# Designing a minibinder against MutT

A tryptophan on a β-strand, with a leucine and several charged residues nearby, marks this site on the bacterial 8-oxo-dGTP pyrophosphatase MutT, a NUDIX-family enzyme. The starting binder has 71 residues and three helices. Nothing here is measured: the structures are computed, and each effect on binding reflects a prediction model's assessment of the interface.

Target sequence: MAKDPTRTEQAERRQVAALPWRHGAGGVEILLVTSRETRRWVTPKGGRMSGKTDAEAAAQEALEEAGIEGVVSDKPIGTFRYLKVLKRRASRWCVVSLYGLEVTAEHGDWQERDERERVWVSREEAASRVDEPDLKALIASFDP

Starting binder: EDYEETEEEAEVQLELHAMATPGQQRAAIKHVRRFVRYYRRQGDREGYEYSKKLLRRAQRVVREQKRRAAQ

A model of the two together, with the target as the first chain:
């Protein structure tokens, strides 16, 4: 019998994400964006980047997807998992390392402006709007 | 009598079961339902049929996990 190929060949896809935050009048606020295909609320996220640390890649995704810059943490807040639905038959789980990013600048025009909405909300509202339970927990307990 | 499931379909079902908590699997079902609606709106029949099939399997995994948890 062949060995179980799903356990051997199921290297989880690694992604990186930024959790953009700021001090607001009512406490910590979080920036979310909509996903391109299904328009669900997510953190800016994408693949790891050659030549960058994972923190740097997360900051780059925040710039491209949400039009923001800031100070990204060196270490992740934690990880979350989601099922990446692919058009072909091979959907797979992704493990996403989440990095806090204190926003210092917001651009009025950015690479994906026409494809995504962005919104500042309270920490509690952000946890409510995202789908993944582990991401909800990371956001809810986030204390910069 | 024997189910003629493709090897790829069996691997997707195993991934849903082996690598996720029930909560993560319910979130995955929500994602898949969003893609069913997306592909339908786009007129992408291949994507629509694929995502419906994935949805049925993901729902089956969740039901089986609930049954096992209830003993």
């Amino acid at each position: 019998m062949a060995k179980d190929p799903t356990r051997t060949e199921q290297a989880e896809r690694r992604q990186v994400a930024a959790l953009p935050w700021r001090h607001g009048a009512g406490g910590v606020e979080i920036l979310l964006v909509t996903s391109r295909e299904t328009r669900r609320w997510v953190t800016p996220k994408g693949g790891r980047m050659s030549g960058k640390t994972d923190a740097e890649a997360a900051a780059q995704e925040a710039l491209e997807e949400a039009g923001i810059e800031g100070v990204v943490s060196d270490k992740p807040i934690g990880t979350f998992r989601y099922l990446k639905v692919l058009k072909r038959r091979a959907s797979r789980w992704c493990v996403v390392s989440l990095y806090g990013l204190e926003v210092t600048a917001e651009h009025g025009d950015w690479q994906e402006r026409d494809e995504r909405e962005r919104v500042w909300v309270s920490r509690e509202e952000a946890a409510s709007r995202v789908d993944e339970p582990d991401l909800k927990a990371l956001i809810a307990s986030f204390d910069p | 009598e024997d189910y003629e499931e493709t090897e790829e379909e069996a691997e997707v079902q195993l991934e849903l079961h082996a690598m996720a908590t029930p909560g993560q699997q319910r979130a995955a079902i929500k994602h898949v339902r969003r893609f069913v609606r997306y592909y339908r709106r786009q007129g992408d029949r291949e994507g629509y049929e694929y995502s419906k099939k994935l949805l049925r399997r993901a729902q089956r995994v969740v039901r089986e996990q609930k049954r096992r948890a209830a003993q």

Each step alters the running best, initially the starting binder, and is compared with it. Residues belong to the binder unless identified as the target's.

## The loop after helix 1

What does Ala20Met do to the starting design? It causes a large predicted loss, and the change is dropped. Ala20, in the loop between helices 1 and 2, rests against the target's Trp93. With methionine, the binder cannot be placed reliably. A methyl group may be all that fits beside the ring here.

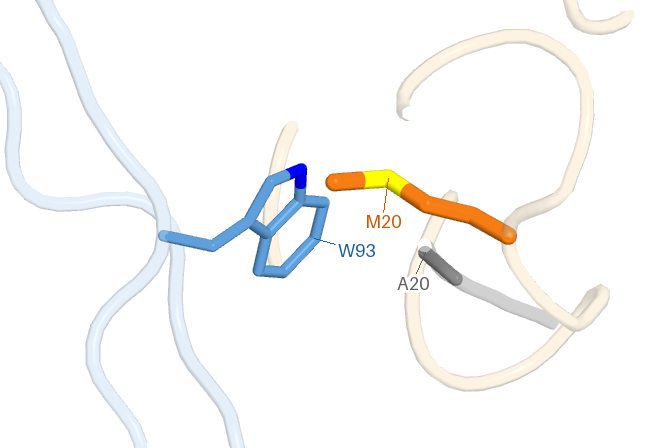
Ala20Met overlaid on the earlier pose near the target's Trp93, with the old side chain gray, the new one orange and target residues blue. The close-ups each come from a single predicted structure, whose polar contacts are dashed; the text goes by what most predictions agree on, which may be fewer bonds.

## Helix 2 and the loop that follows

How does His31Asn/Asp44Asn fare? The pair underperforms badly in silico. His31 in helix 2 touches and hydrogen-bonds to the target's Arg40, while Asp44 in the next loop forms a salt bridge with the target's Lys87. The variant has no dependable binding arrangement. Asparagine cannot keep that bridge, but this step cannot separate the two changes.

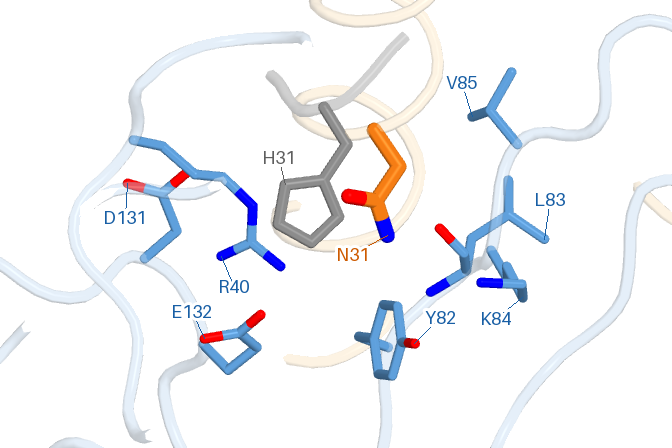
His31Asn overlaid on the earlier pose, near the target's Arg40, Leu83 and Val85.

What follows from Leu14Tyr/Asp44Arg? Predicted binding is far weaker, and the binder's position becomes uncertain. Leu14 in helix 1 has no consistent contact with the target. Arg44 puts a positive charge where aspartate paired with the target's Lys87, so repulsion is plausible, though the tyrosine may also contribute.

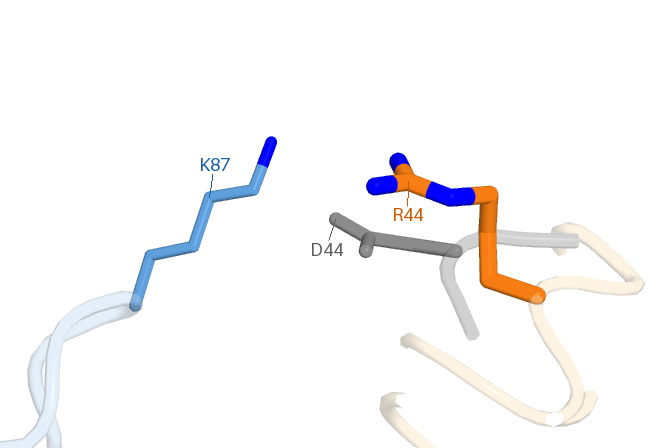
Asp44Arg overlaid on the earlier pose, beside the target's Lys87.

And Tyr39Arg? The modelled interface deteriorates. Tyr39 in helix 2 lies against the target's Lys87, whereas arginine hydrogen-bonds to the backbone of the target's Leu86. Met19 gains contact with the target's Trp93 and Tyr50 with its Ala90, but Asp44 loses its salt bridge and Arg34 comes close to the target's like-charged Arg40. Extra positive charge may suit this basic stretch of the target poorly.

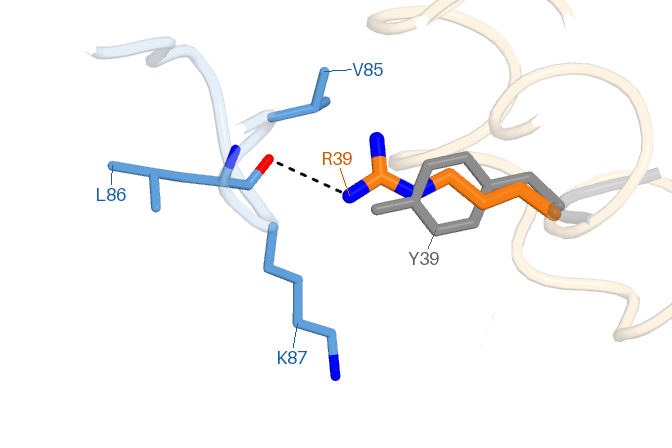
Tyr39Arg with the target's Val85, Leu86 and Lys87.

What is the effect of Glu1Asp/His31Asn? The pair outperforms the starting design in silico and becomes the running best. Position 1 makes no lasting target contact in either form. Asn31 keeps histidine's interactions with the target's Arg40 and adds a hydrogen bond to the backbone of its Leu83, while Ala27 now touches the target's Asp131.

An amide can both donate and accept hydrogen bonds, which makes Asn31 the likelier contributor, although it is not tested alone. Its acceptance here also points to Asp44Asn as the likelier problem in the earlier pair.

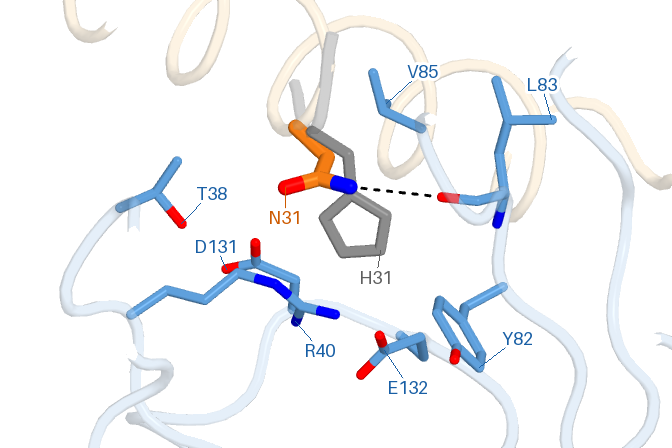
His31Asn among the target's Thr38, Arg40, Leu83 and Asp131.

## The face of helix 2 and the neighboring loop

What happens with Ala28Arg/Lys30Thr? The predicted loss is large, and no trustworthy complex emerges. Ala28 nestles against the target's Leu83 and Trp93, while Lys30 touches the target's Asp131 and forms a salt bridge with it. Arginine may crowd the hydrophobic contact and threonine cannot make the bridge, so either could be responsible.

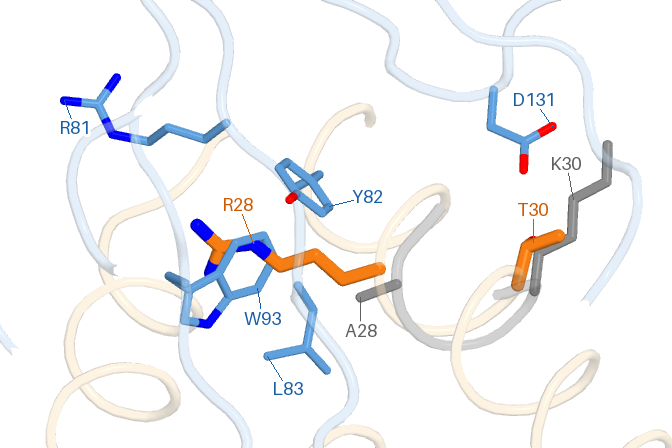
Ala28Arg/Lys30Thr overlaid on the earlier pose, near the target's Leu83, Trp93 and Asp131.

How does Phe35His compare with the running best? Predicted binding is weaker. Phe35 spans the target's Glu37, Thr38 and Val85, and histidine keeps only the latter two. The binder shifts, costing Asn31 its hydrogen bond to the target's Arg40 and Leu54 its contact with the target's Ser91. The smaller, more polar ring seems to cover this surface less well.

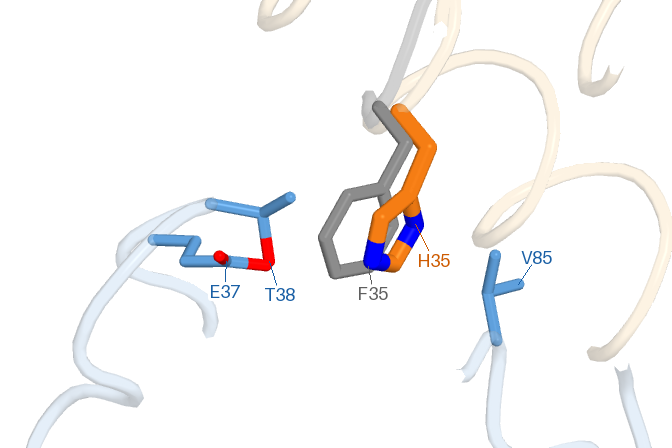
Phe35His against the target's Glu37, Thr38 and Val85.

What does Ala20Met do now that Asp1 and Asn31 are present? The modelled interface deteriorates sharply. Alanine's contact with the target's Trp93 again gives way to an uncertain placement of the binder. The same result in two backgrounds supports the idea that space here is tight.

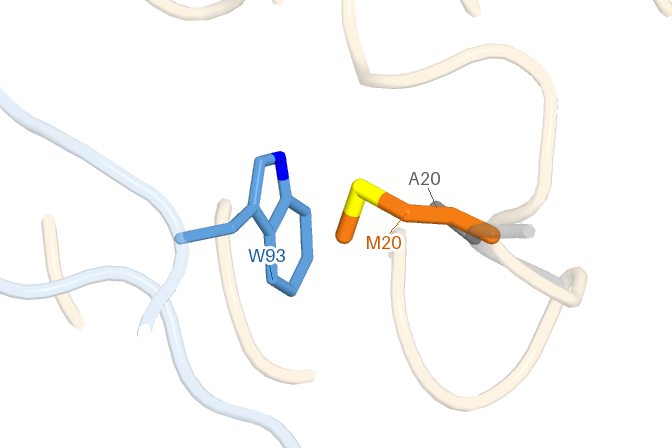
Ala20Met overlaid on the earlier pose, next to the target's Trp93.

What comes of Ala28Lys? It underperforms by a wide margin in silico. Alanine fits against the target's Leu83 and Trp93, but lysine leaves the complex without a well-defined arrangement. Since Lys30 is intact, a long, positive side chain at position 28 is enough for the predicted loss. Bulk, charge or both may be the cause.

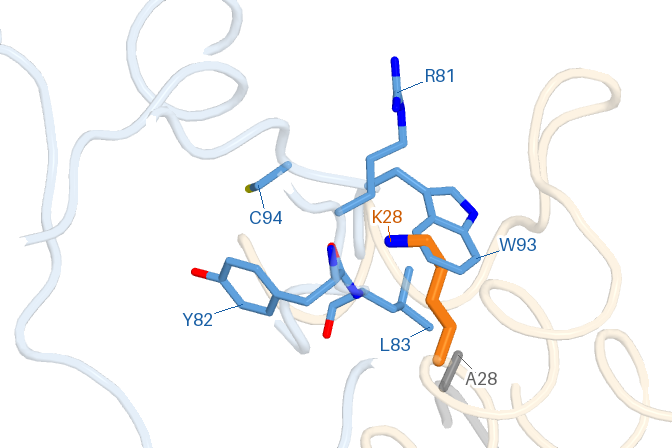
Ala28Lys overlaid on the earlier pose, near the target's Arg81, Leu83 and Trp93.

How do the changes in Ala20Met/Phe35His behave together? They give a large predicted loss, with no reliable placement. The pair replaces both the alanine beside the target's Trp93 and the ring across its Glu37, Thr38 and Val85. Each change is unfavorable alone, and the result resembles that of Ala20Met by itself.

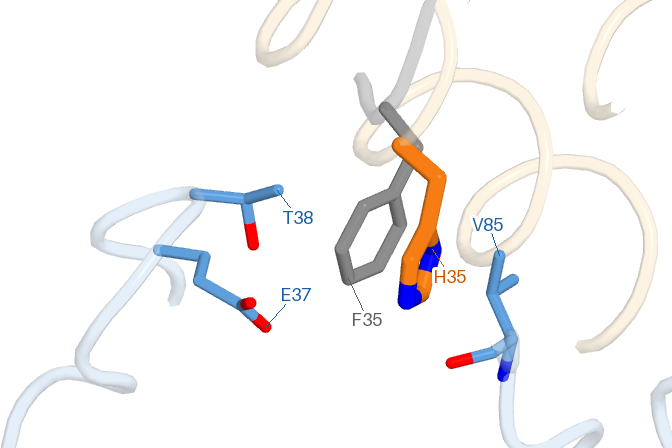
Phe35His overlaid on the earlier pose, with the target's Glu37, Thr38 and Val85.

What about Phe35Val? Predicted binding is much weaker. Valine retains contact with the target's Val85 but no longer reaches its Glu37 or Thr38. Hydrophobicity alone therefore seems insufficient: from phenylalanine to histidine to valine, the prediction worsens as coverage shrinks. Valine's lower preference for helices may add to the cost.

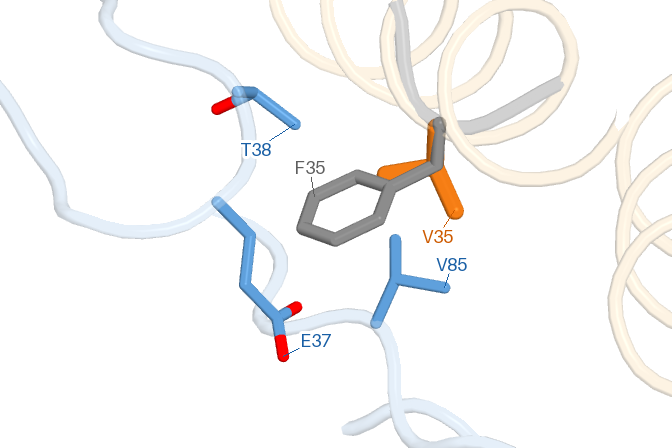
Phe35Val beside the target's Glu37, Thr38 and Val85.

Where does Ala27Gly lead? It leads to a large predicted loss. Ala27 touches the target's Asp131, and with glycine the binder has no convincing position. Removing the methyl group takes away a packing surface and makes the backbone more flexible, which may loosen helix 2.

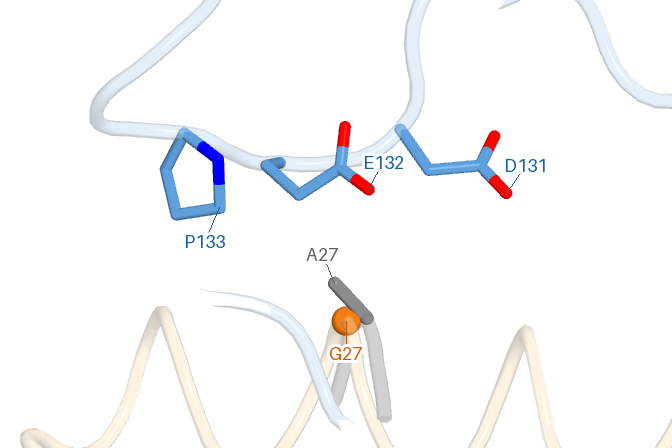
Ala27Gly near the target's Asp131, Glu132 and Pro133.

## Helix 1

What is the result of Leu16Glu? The modelled interface deteriorates severely. Leu16 leans on the target's Trp93, whereas the glutamate variant cannot be positioned with any certainty. A carboxylate prefers water or a polar partner, so it is probably a poor substitute for leucine against this largely nonpolar ring.

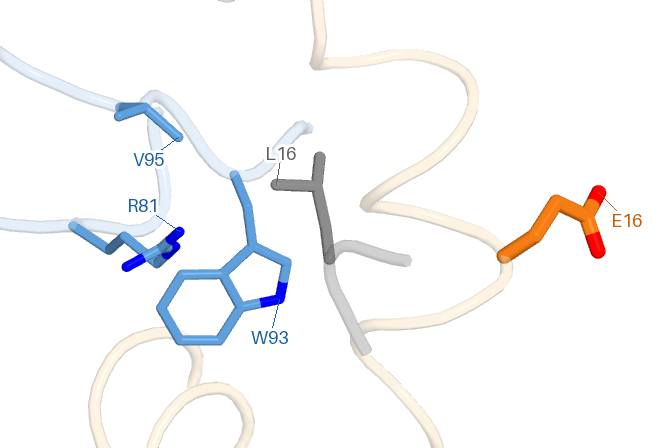
Leu16Glu overlaid on the earlier pose, near the target's Arg81, Trp93 and Val95.

What does His17Met do? It brings a large predicted gain and is carried forward as the running best. His17 has no regular contact with the target, but methionine settles against the target's Trp93. Its flexible, sulfur-containing side chain is well suited to an aromatic surface.

The binder also shifts. Tyr3 now touches the target's Ala90 and hydrogen-bonds to its Arg92, and Glu4 meets the target's Arg89. Meanwhile Gln24 leaves the target's Trp93, Leu54 leaves its Ser91, and Asp44 no longer pairs with its Lys87. The gain may reflect this wider rearrangement as well as the methionine contact, and that particular salt bridge appears dispensable.

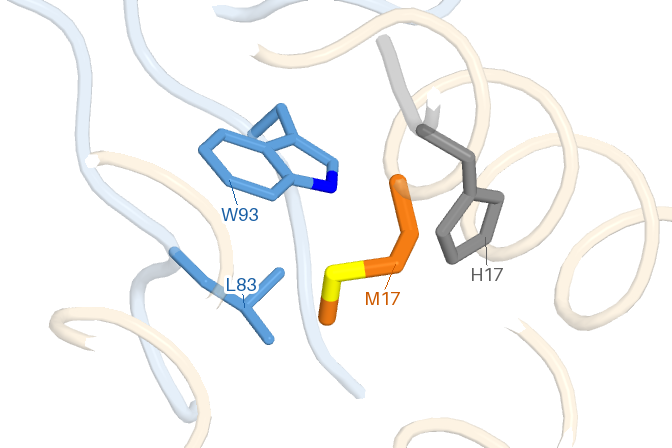
His17Met with the target's Leu83 and Trp93.

How does Leu16Ile fare? Predicted binding is essentially unchanged, so leucine stays. In the shifted arrangement Leu16 touches the target's Thr8, Glu12 and Trp93, and isoleucine does the same. Together with the glutamate result, this suggests that nonpolar character matters more here than exact branching.

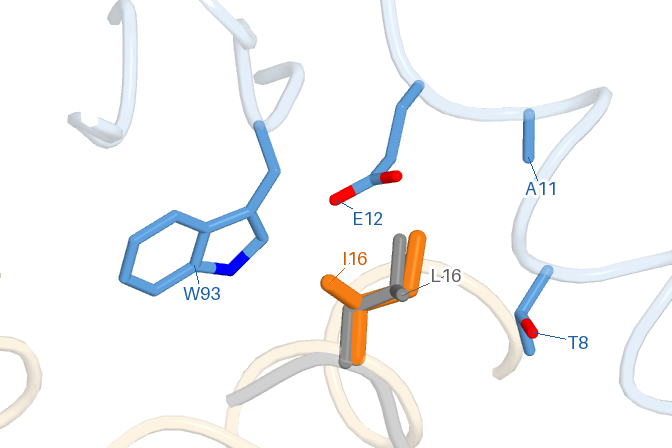
Leu16Ile among the target's Thr8, Ala11, Glu12 and Trp93.

## Helices 2 and 3

What happens with Arg34Glu? It performs about equally in silico and is not adopted. Arg34 in helix 2 touches the target's Thr38 and Arg40 and forms a salt bridge with its Asp131, but Arg40 is a like charge. Glutamate still touches the target's Thr38 and instead lies near the like-charged Asp131. Elsewhere, Glu5 loses contact with the target's Arg89. With opposite target charges on either side, neither sign may have a clear advantage.

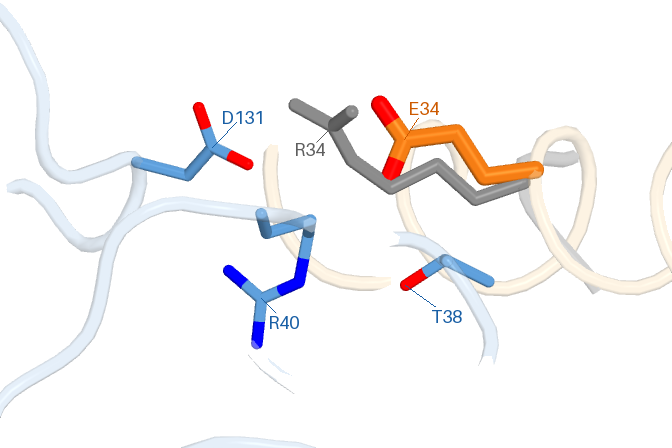
Arg34Glu with the target's Thr38, Arg40 and Asp131.

What is the effect of Arg34His/Tyr50Ser? The pair underperforms in silico and is set aside. His34 keeps only the contact with the target's Thr38. Tyr50 in helix 3 lies along the target's Arg88, Arg89 and Ala90 and hydrogen-bonds to both the backbone and side chain of its Ser91, whereas serine touches only Arg89. Glu5 also loses contact with the target's Arg89, and Ala27 with its Asp131. Since position 34 tolerates a charge reversal, the missing tyrosine is the likelier cause, though neither change is tested alone.

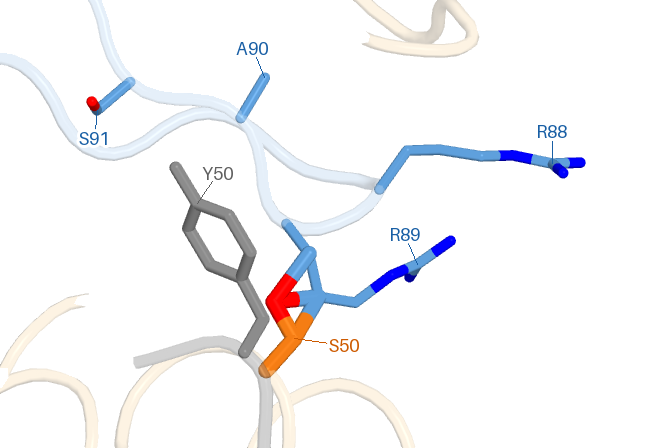
Tyr50Ser beside the target's Arg88, Arg89, Ala90 and Ser91.

## The complex as a whole

The overall best carries Glu1Asp/His17Met/His31Asn. It far outperforms the starting design in silico, and its interface is predicted with confidence.

Final binder: DDYEETEEEAEVQLELMAMATPGQQRAAIKNVRRFVRYYRRQGDREGYEYSKKLLRRAQRVVREQKRRAAQ

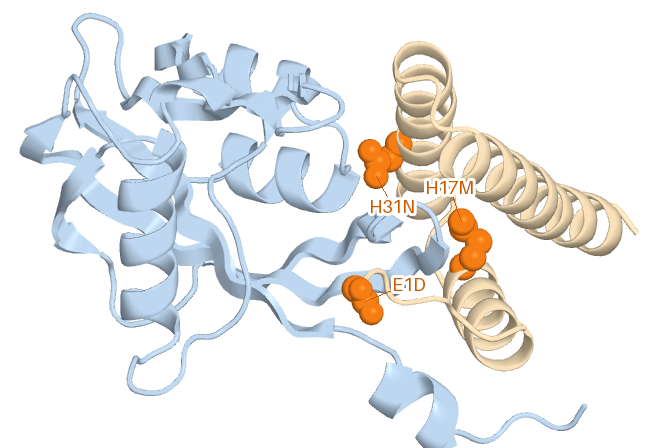
The whole final complex, with the target pale blue, the binder pale orange and side chains that differ from the start as orange spheres.

## What this target wants from a binder

The predictions favor a close, nonpolar fit around the target's Trp93: leucine or isoleucine at binder position 16, methionine at 17, and alanine at 20 and 28. Along helix 2 they favor alanine at 27, against the target's Asp131, and a broad phenylalanine ring at 35, across its Glu37, Thr38 and Val85.

Other preferences rest on paired changes and are less certain. Asn31 appears suited to hydrogen bonding with the target's Arg40 and Leu83 backbone, and Tyr50 to reaching its Ser91. In the final model Lys30 pairs with the target's Asp131, while acidic residues, including Asp2, Glu4, Glu5, Asp44 and Glu46, complement the target's cluster of Arg88, Arg89 and Arg92. Position 34 accepts either charge.

The predictions disfavor long side chains at 20 and 28, a negative charge at 16, glycine at 27, smaller residues at 35 and arginine at 39. Replacing Asp44 with a neutral or positive residue also looks risky, although that evidence comes only from double changes.